Researcher: The target is the ParE toxin of the parDE type II toxin-antitoxin system, from the Rhizobium/Agrobacterium group.

Target sequence: MGLIIRRPQFIEDLRNVWDFIARDSERHADAFVLELEKRYLMLSEKPFLGVQRFPNYPGMRMFPFRKYIIIYDPLPDGSGIELIRLLHAARDYHRYFDD

Starting nanobody, numbered sequentially along the chain: EVKLVESGGGLVQPGGSLRLSCAASGSTFRILAMGWYRQTPGKQRDLVADIDDEGDPDYGDSVKGRFTISRDNTKNTVYLQMNSLKPEDTAVYYCYGLYDMALLYWGQGTQVTVSS

Modelled complex:
């Protein structure tokens, strides 16, 4: 298991996604968080699986998960990852990365 | 070259129904999610419905219970059954597809007009 650092905005993003799903089902919202955790634990062990799409931010990577995009940096020493954002692909992706 | 081709839009009276289709082609990447957003003049695009590769749908609040999204993975096609249509459903409906490698594509849009 690699080191995982979570930025405050990632924590808030995750809370917002949980809240959205939980309006229909808290059970589905909890399951989503558990499956997401499995995915970023995998990323912490293999930090370079995500794709680089940010020419001005070398090292920053994105990895898709269901309807969402995990934005993260590999840690410089290779020990893990820093989670930056969790974006809804269709709603949020073009707001932050269209250029 | 990836293409998302919408069909099924048109003019319908209030209370009527339409079925939208969106077929994706031109990529060997796996499609993680497909769905529909709509836009009225002067407003941002709003979620209508989307569905992921595990079959989990989401709906916008204003369409729950009236619209149903479904997905045929063998045809890379998503369908939106729109029932009990109201004038406020009038908009351009845009298909989207999220692929592996975080690739996101949009269709050109299809007009849906609900009017007497």
């Amino acid at each position: 298991m690699g080191l995982i650092i979570r930025r405050p905005q990632f924590i808030e993003d995750l809370r917002n996604v949980w809240d959205f799903i939980a309006r229909d089902s808290e059970r589905h919202a909890d399951a989503f968080v558990l499956e997401l955790e499995k995915r970023y634990l995998m990323l912490s062990e293999k930090p370079f699986l995500g794709v680089q799409r940010f020419p001005n931010y070398p090292g920053m990577r994105m990895f898709p998960f269901r309807k969402y995009i995990i934005i993260y940096d590999p840690l410089p020493d290779g020990s893990g990852i820093e989670l930056i954002r969790l974006l809804h692909a269709a709603r949020d992706y073009h707001r932050y990365f269209d250029d | 070259e990836v293409k998302l081709v919408e069909s099924g839009g048109g003019l319908v009276q209030p209370g009527g129904s339409l079925r939208l289709s969106c077929a994706a082609s031109g990529s060997t990447f796996r499609i993680l999610a497909m769905g529909w957003y709509r836009q009225t003049p002067g407003k941002q695009r709003d979620l209508v419905a989307d569905i992921d590769d595990e079959g989990d749908p989401d709906y916008g609040d204003s369409v729950k219970g009236r619209f149903t999204i479904s997905r045929d993975n063998t045809k890379n096609t998503v369908y939106l059954q729109m029932n009990s249509l109201k004038p406020e459903d009038t908009a351009v409906y845009y298909c989207y597809g999220l692929y592996d490698m975080a690739l996101l594509y949009w269709g050109q849009g299809t007009q849906v007009t609900v009017s007497s």

Modeller: Every structure and binding outcome here is computed, not measured.

Researcher: What do D52->E in the nanobody's CDR2 and L98->F in its CDR3 do?

Modeller: They are predicted to stabilize the complex, and this variant becomes the working design. E52 keeps the salt bridge to target R66 and adds a hydrogen bond to the K67 backbone, while binder D56 loses its own bond to K67. F98 retains leucine's contacts with target K67, I69 and A89 and also reaches P64. Extra reach may help at both sites, but their effects can't be separated.

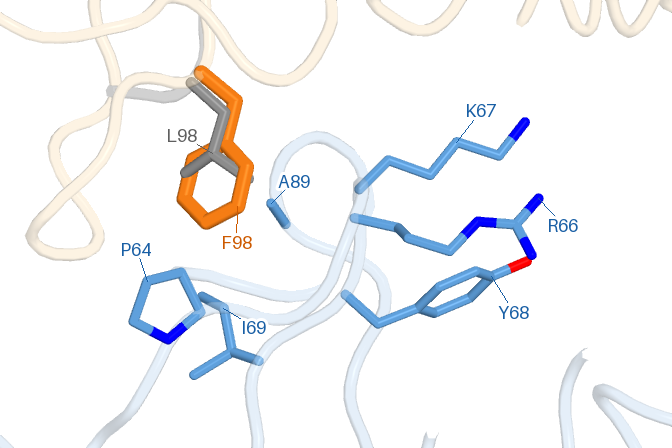
L98->F beside target P64, K67, I69 and A89, with the old side chain gray, the new one orange and target residues blue. These views use one predicted model apiece and draw its polar contacts as dashes; the discussion ignores those that don't recur across predictions.

Researcher: What about D100->S and A102->V in CDR3?

Modeller: Computed binding is about unchanged, so neither is kept. D100 only grazes target P64, and serine makes no lasting contact. V102 extends alanine's packing on target M62 and P64 to V51, F63 and I69, and its backbone hydrogen bond moves from R53 to Y93. The wider contact brings no net gain here.

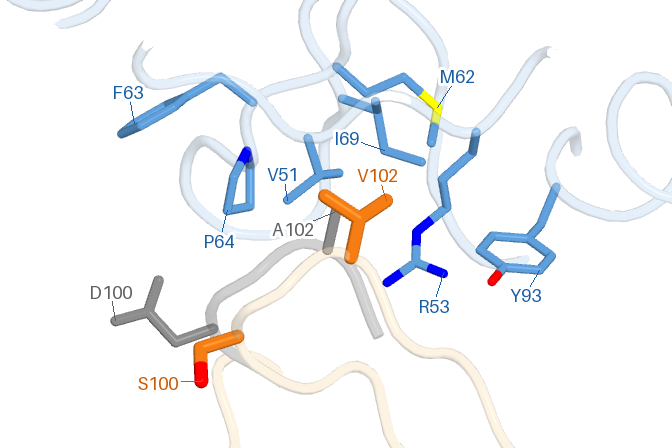
A102->V and D100->S with target V51, M62, F63, P64 and I69.

Researcher: And A102->V paired with M101->N?

Modeller: This pair comes out ahead in the prediction and joins the working design. N101 keeps methionine's backbone hydrogen bond to target R53. V102 again spreads over the nonpolar patch of target V51, M62, P64 and I69, with a backbone bond to Y93. Valine seems to suit that patch, but the previous variant suggests that its neighbours matter too.

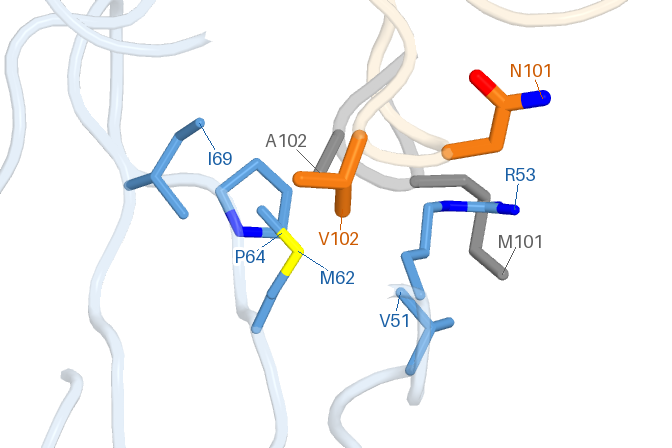
A102->V and M101->N with target V51, R53, M62, P64 and I69.

Researcher: Suppose we remove acidic side chains with D56->T, D58->S and D100->L.

Modeller: Predicted affinity falls sharply. In CDR2, D58 forms a salt bridge with target K67, which serine reduces to a hydrogen bond. T56 loses a faint touch on target H28, and L100 still only brushes P64. The lost charge pairing is a plausible cause, even though D58 sits near the target's like-charged D24.

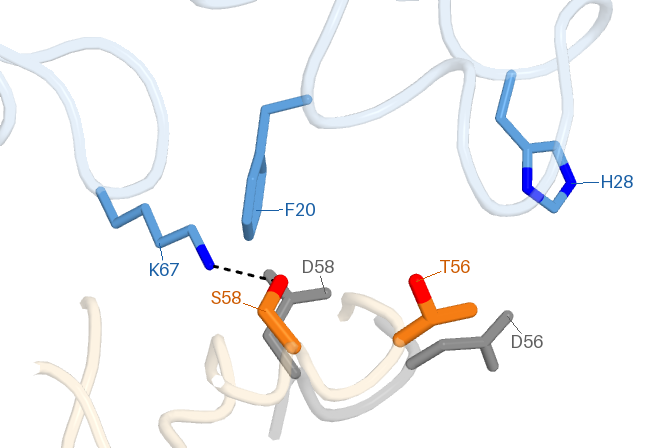
D58->S and D56->T with target F20, H28 and K67.

Researcher: How do F98->S and D100->S fare?

Modeller: They come out far behind, with no reliable binding pose predicted. Serine is too small and polar to replace the phenyl ring against target P64, K67, I69 and A89. Since D100->S appears earlier without such a collapse, I suspect position 98.

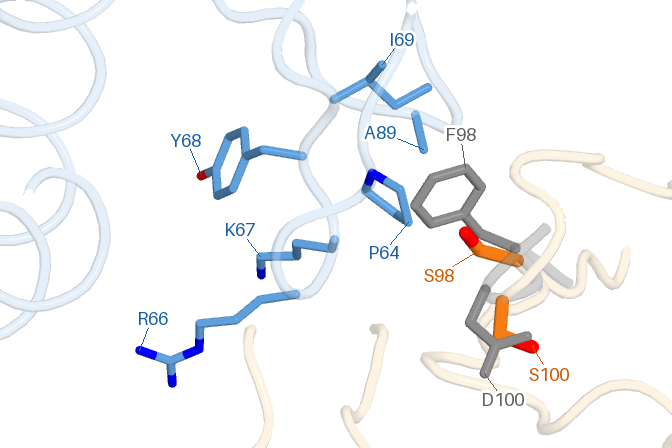
F98->S and D100->S with target P64, K67, I69 and A89.

Researcher: What happens with E52->M, F98->K and L103->K?

Modeller: Computed binding drops steeply, and the nanobody's placement is uncertain. Methionine cannot preserve the salt bridge to target R66. The lysines put positive charge where F98 meets target K67 and L103 meets R53. Any of these could contribute, but there are no dependable new contacts to judge by.

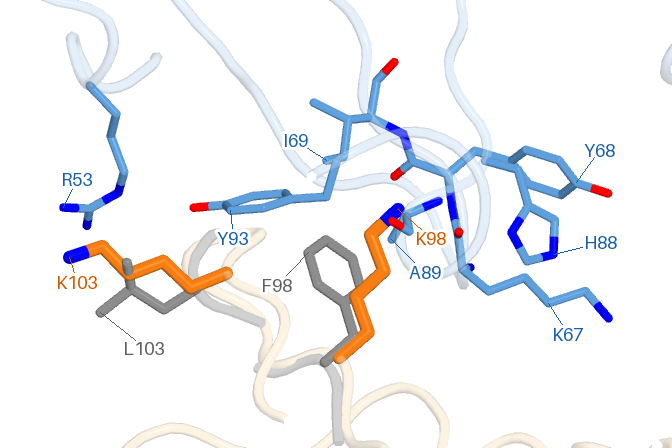
F98->K and L103->K, overlaid on the earlier design's pose, with target R53, K67, I69 and A89.

Researcher: What of L32->M in CDR1 with D58->N?

Modeller: They are predicted to destabilize the complex greatly, and the pose shifts. Residue 32 moves from target P64 to R66, and binder L104 loses Y93. Asparagine resembles aspartate in shape but is neutral, and the K67 salt bridge gives way to faint contact with target F20 and K67. As with serine, the missing charge at 58 may be costly.

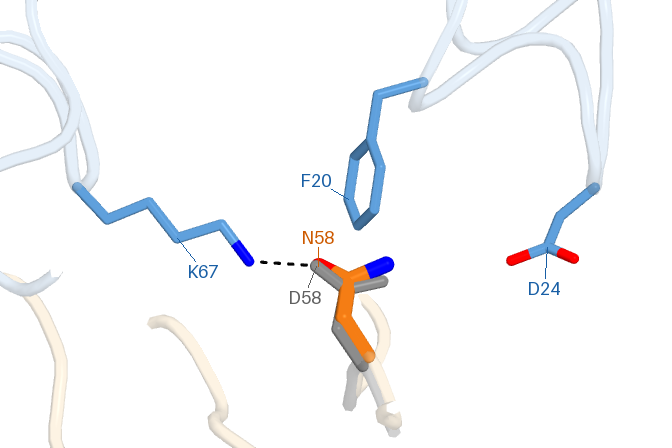
D58->N with target F20, D24 and K67.

Researcher: And A33->Y in CDR1 with L103->Q?

Modeller: Predicted affinity falls. Q103 stays against target R53 and adds a hydrogen bond to Y93. Tyrosine extends alanine's contact with target K67 to R66, but binder E52 loses its packing and salt bridge there, and D50 stops packing against K67. The bulky ring may crowd out these acidic residues.

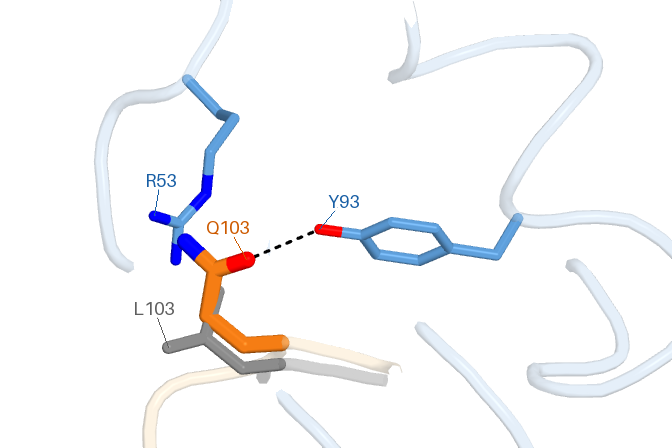
L103->Q with target R53 and Y93.

Researcher: What about the conservative pair Y96->F and L104->I in CDR3?

Modeller: It comes out behind in the prediction. F96 rests on target A90 as tyrosine does, while I104 keeps A90 and Y93 but loses A89. Framework Y37 gains a hydrogen bond to the A90 backbone and L47 meets target R91, but W106 leaves A90 and E52 loses its bond to the K67 backbone. Isoleucine's branching near the backbone may fit this helical surface less well.

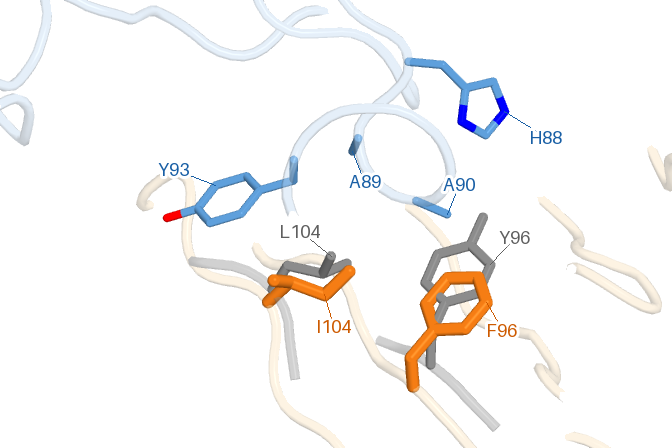
L104->I and Y96->F with target H88, A89, A90 and Y93.

Researcher: Take L104->I with N101->D and V102->A instead.

Modeller: Computed binding goes down. D101 preserves the backbone bond to target R53 but forms no salt bridge with it. Alanine at 102 gives up target V51, I69 and the bond to Y93. Again I104 misses A89 and E52 loses its hydrogen bond to K67. Thinner nonpolar packing is a reasonable explanation.

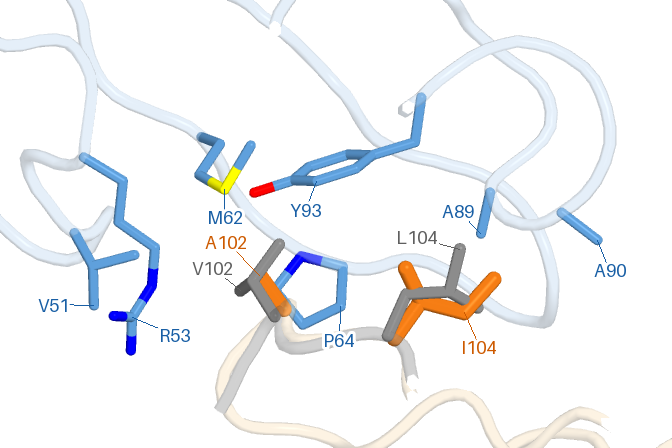
V102->A and L104->I with target V51, M62, P64, A89, A90 and Y93.

Researcher: What do F98->Q, N101->M and L104->W give?

Modeller: Predicted affinity falls a long way, and no convincing pose emerges. Methionine at 101 is compatible with a pose in earlier designs, so suspicion falls on the others. Glutamine puts a polar amide on the largely nonpolar site under F98, and tryptophan may be too large for leucine's place against target A89, A90 and Y93.

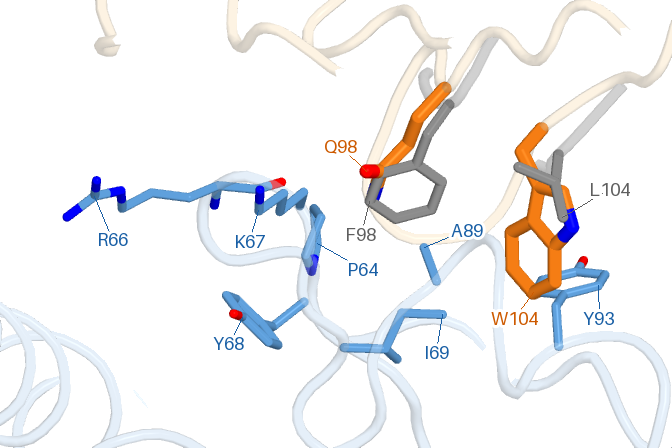
L104->W and F98->Q, overlaid on the earlier design's pose, with target P64, K67, I69, A89 and Y93.

Researcher: How about shortening side chains with E52->D, D100->S and V102->A?

Modeller: That is predicted to destabilize the complex. D52 keeps the salt bridge to target R66 but loses the bond to the K67 backbone, and F98 also loses K67. A102 no longer reaches target V51 or I69, and S100 remains peripheral. Binder D56 picks up bonds to R66 and K67, and D50 to H88, apparently without making up the loss.

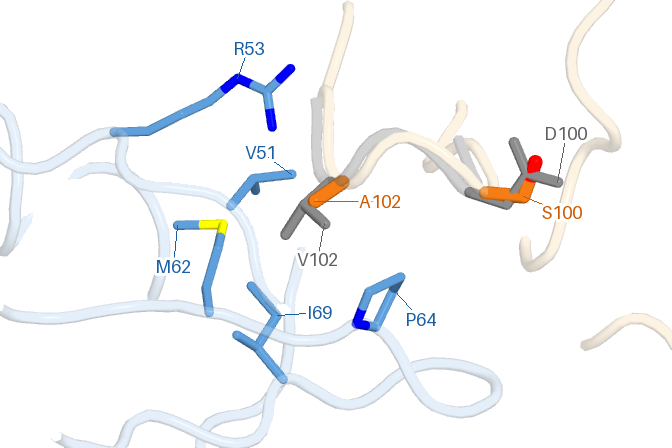
V102->A and D100->S with target V51, R53, M62, P64 and I69.

Researcher: And E52->P, F98->L and N101->D?

Modeller: The variant comes out far behind, without a trustworthy pose. Both L98 and D101 appear in earlier designs that do have one, which points toward proline. It removes the charge facing target R66 and could distort CDR2, though the combination may also matter.

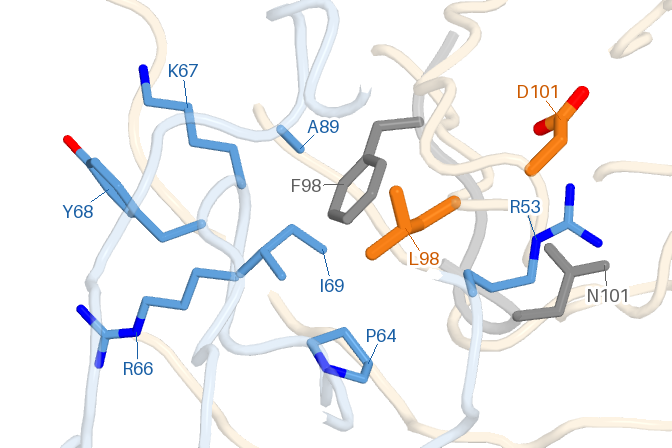
F98->L and N101->D with target R53, P64, R66, K67 and I69.

Researcher: What about D53->E in CDR2, together with Y96->F and L103->R?

Modeller: Predicted affinity rises, and all of them enter the working design. Binder residue 53 makes no lasting contact either way, and F96 stays on target A90. R103 lies against target R53 as leucine does, now with like charges close together. Arginines can stack, but these contacts don't clearly explain the gain.

Elsewhere, binder D56 gains a salt bridge to target R66, and D58 is no longer close to D24. Framework Y37 bonds to the A90 backbone and L47 packs against A90, while L104 and W106 leave it. The benefit may lie in this rearrangement.

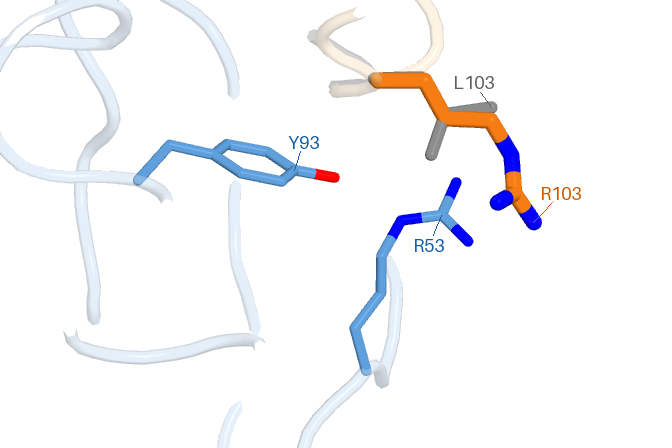
L103->R with target R53 and Y93.

Researcher: What follows from D100->V and L104->A?

Modeller: Computed binding goes down markedly. V100, like aspartate, only skims target P64. L104 now lies against target Y93 and H94, and alanine keeps only Y93. Binder Y37 and L47 lose their contacts with A90, E52 loses its bond to the K67 backbone, and D58 is back near target D24. Leucine's bulk may help seat the wider interface.

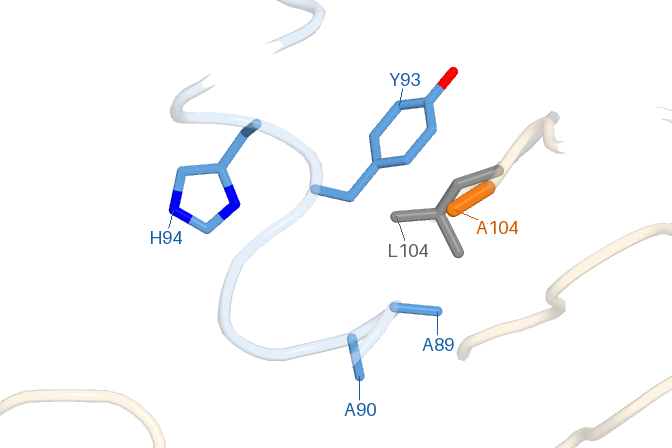
L104->A with target A89, A90, Y93 and H94.

Researcher: And V102->H, R103->Y and L104->I?

Modeller: They are predicted to destabilize the complex severely, leaving the pose unresolved. Histidine brings a larger, polar ring to valine's nonpolar patch, tyrosine replaces the arginine beside target R53, and isoleucine changes the shape presented to Y93 and H94. The blame can't be assigned to any one.

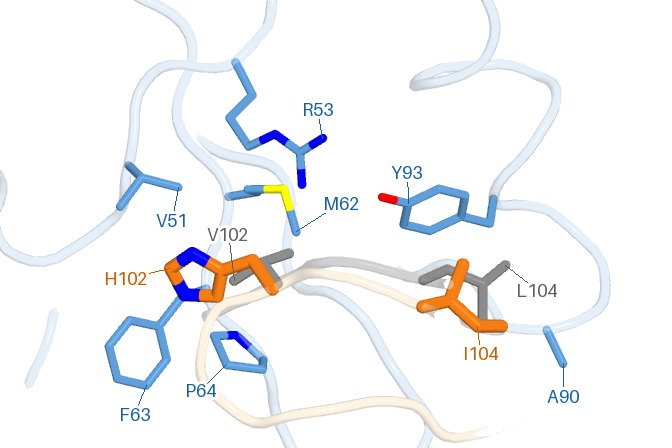
V102->H and L104->I with target V51, M62, P64, A90 and Y93.

Researcher: Which design is best overall?

Modeller: The one carrying D52->E, D53->E, Y96->F, L98->F, M101->N, A102->V and L103->R. It comes out far ahead of the start in the prediction, with a confidently modelled interface.

Final sequence: EVKLVESGGGLVQPGGSLRLSCAASGSTFRILAMGWYRQTPGKQRDLVADIEEEGDPDYGDSVKGRFTISRDNTKNTVYLQMNSLKPEDTAVYYCFGFYDNVRLYWGQGTQVTVSS

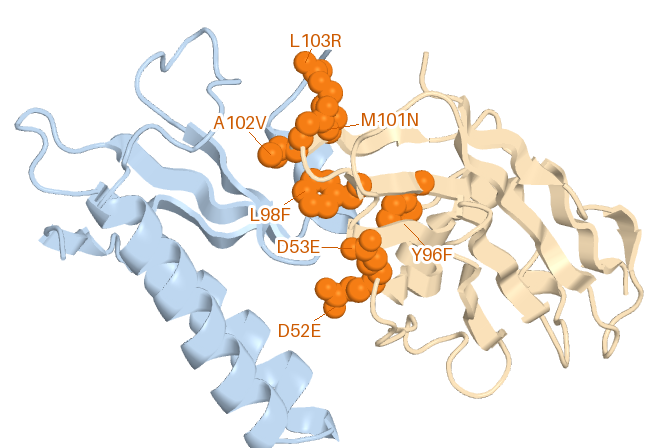
The whole final complex, with the target pale blue, the nanobody pale orange and side chains that differ from the start as orange spheres.

Researcher: So what does this target want from a binder?

Modeller: The predictions favor acidic CDR2 residues around the target's basic loop: E52 and D56 facing R66, and D50 and D58 facing K67. In CDR3 they favor phenylalanine at 98 against target P64, K67, I69 and A89, a compact valine at 102 on V51, M62, P64 and I69, and leucine at 104 against Y93 and H94. The backbone at 101 and 102 bonds to target R53, beside which arginine at 103 is accepted. Binder Y37, L47 and F96 cover target A90.

They argue against neutralizing 52 or 58, polar residues at 98, bulk at 33, and shrinking or reshaping 102 and 104. Since the mutations come in groups, these preferences for individual positions remain inferences.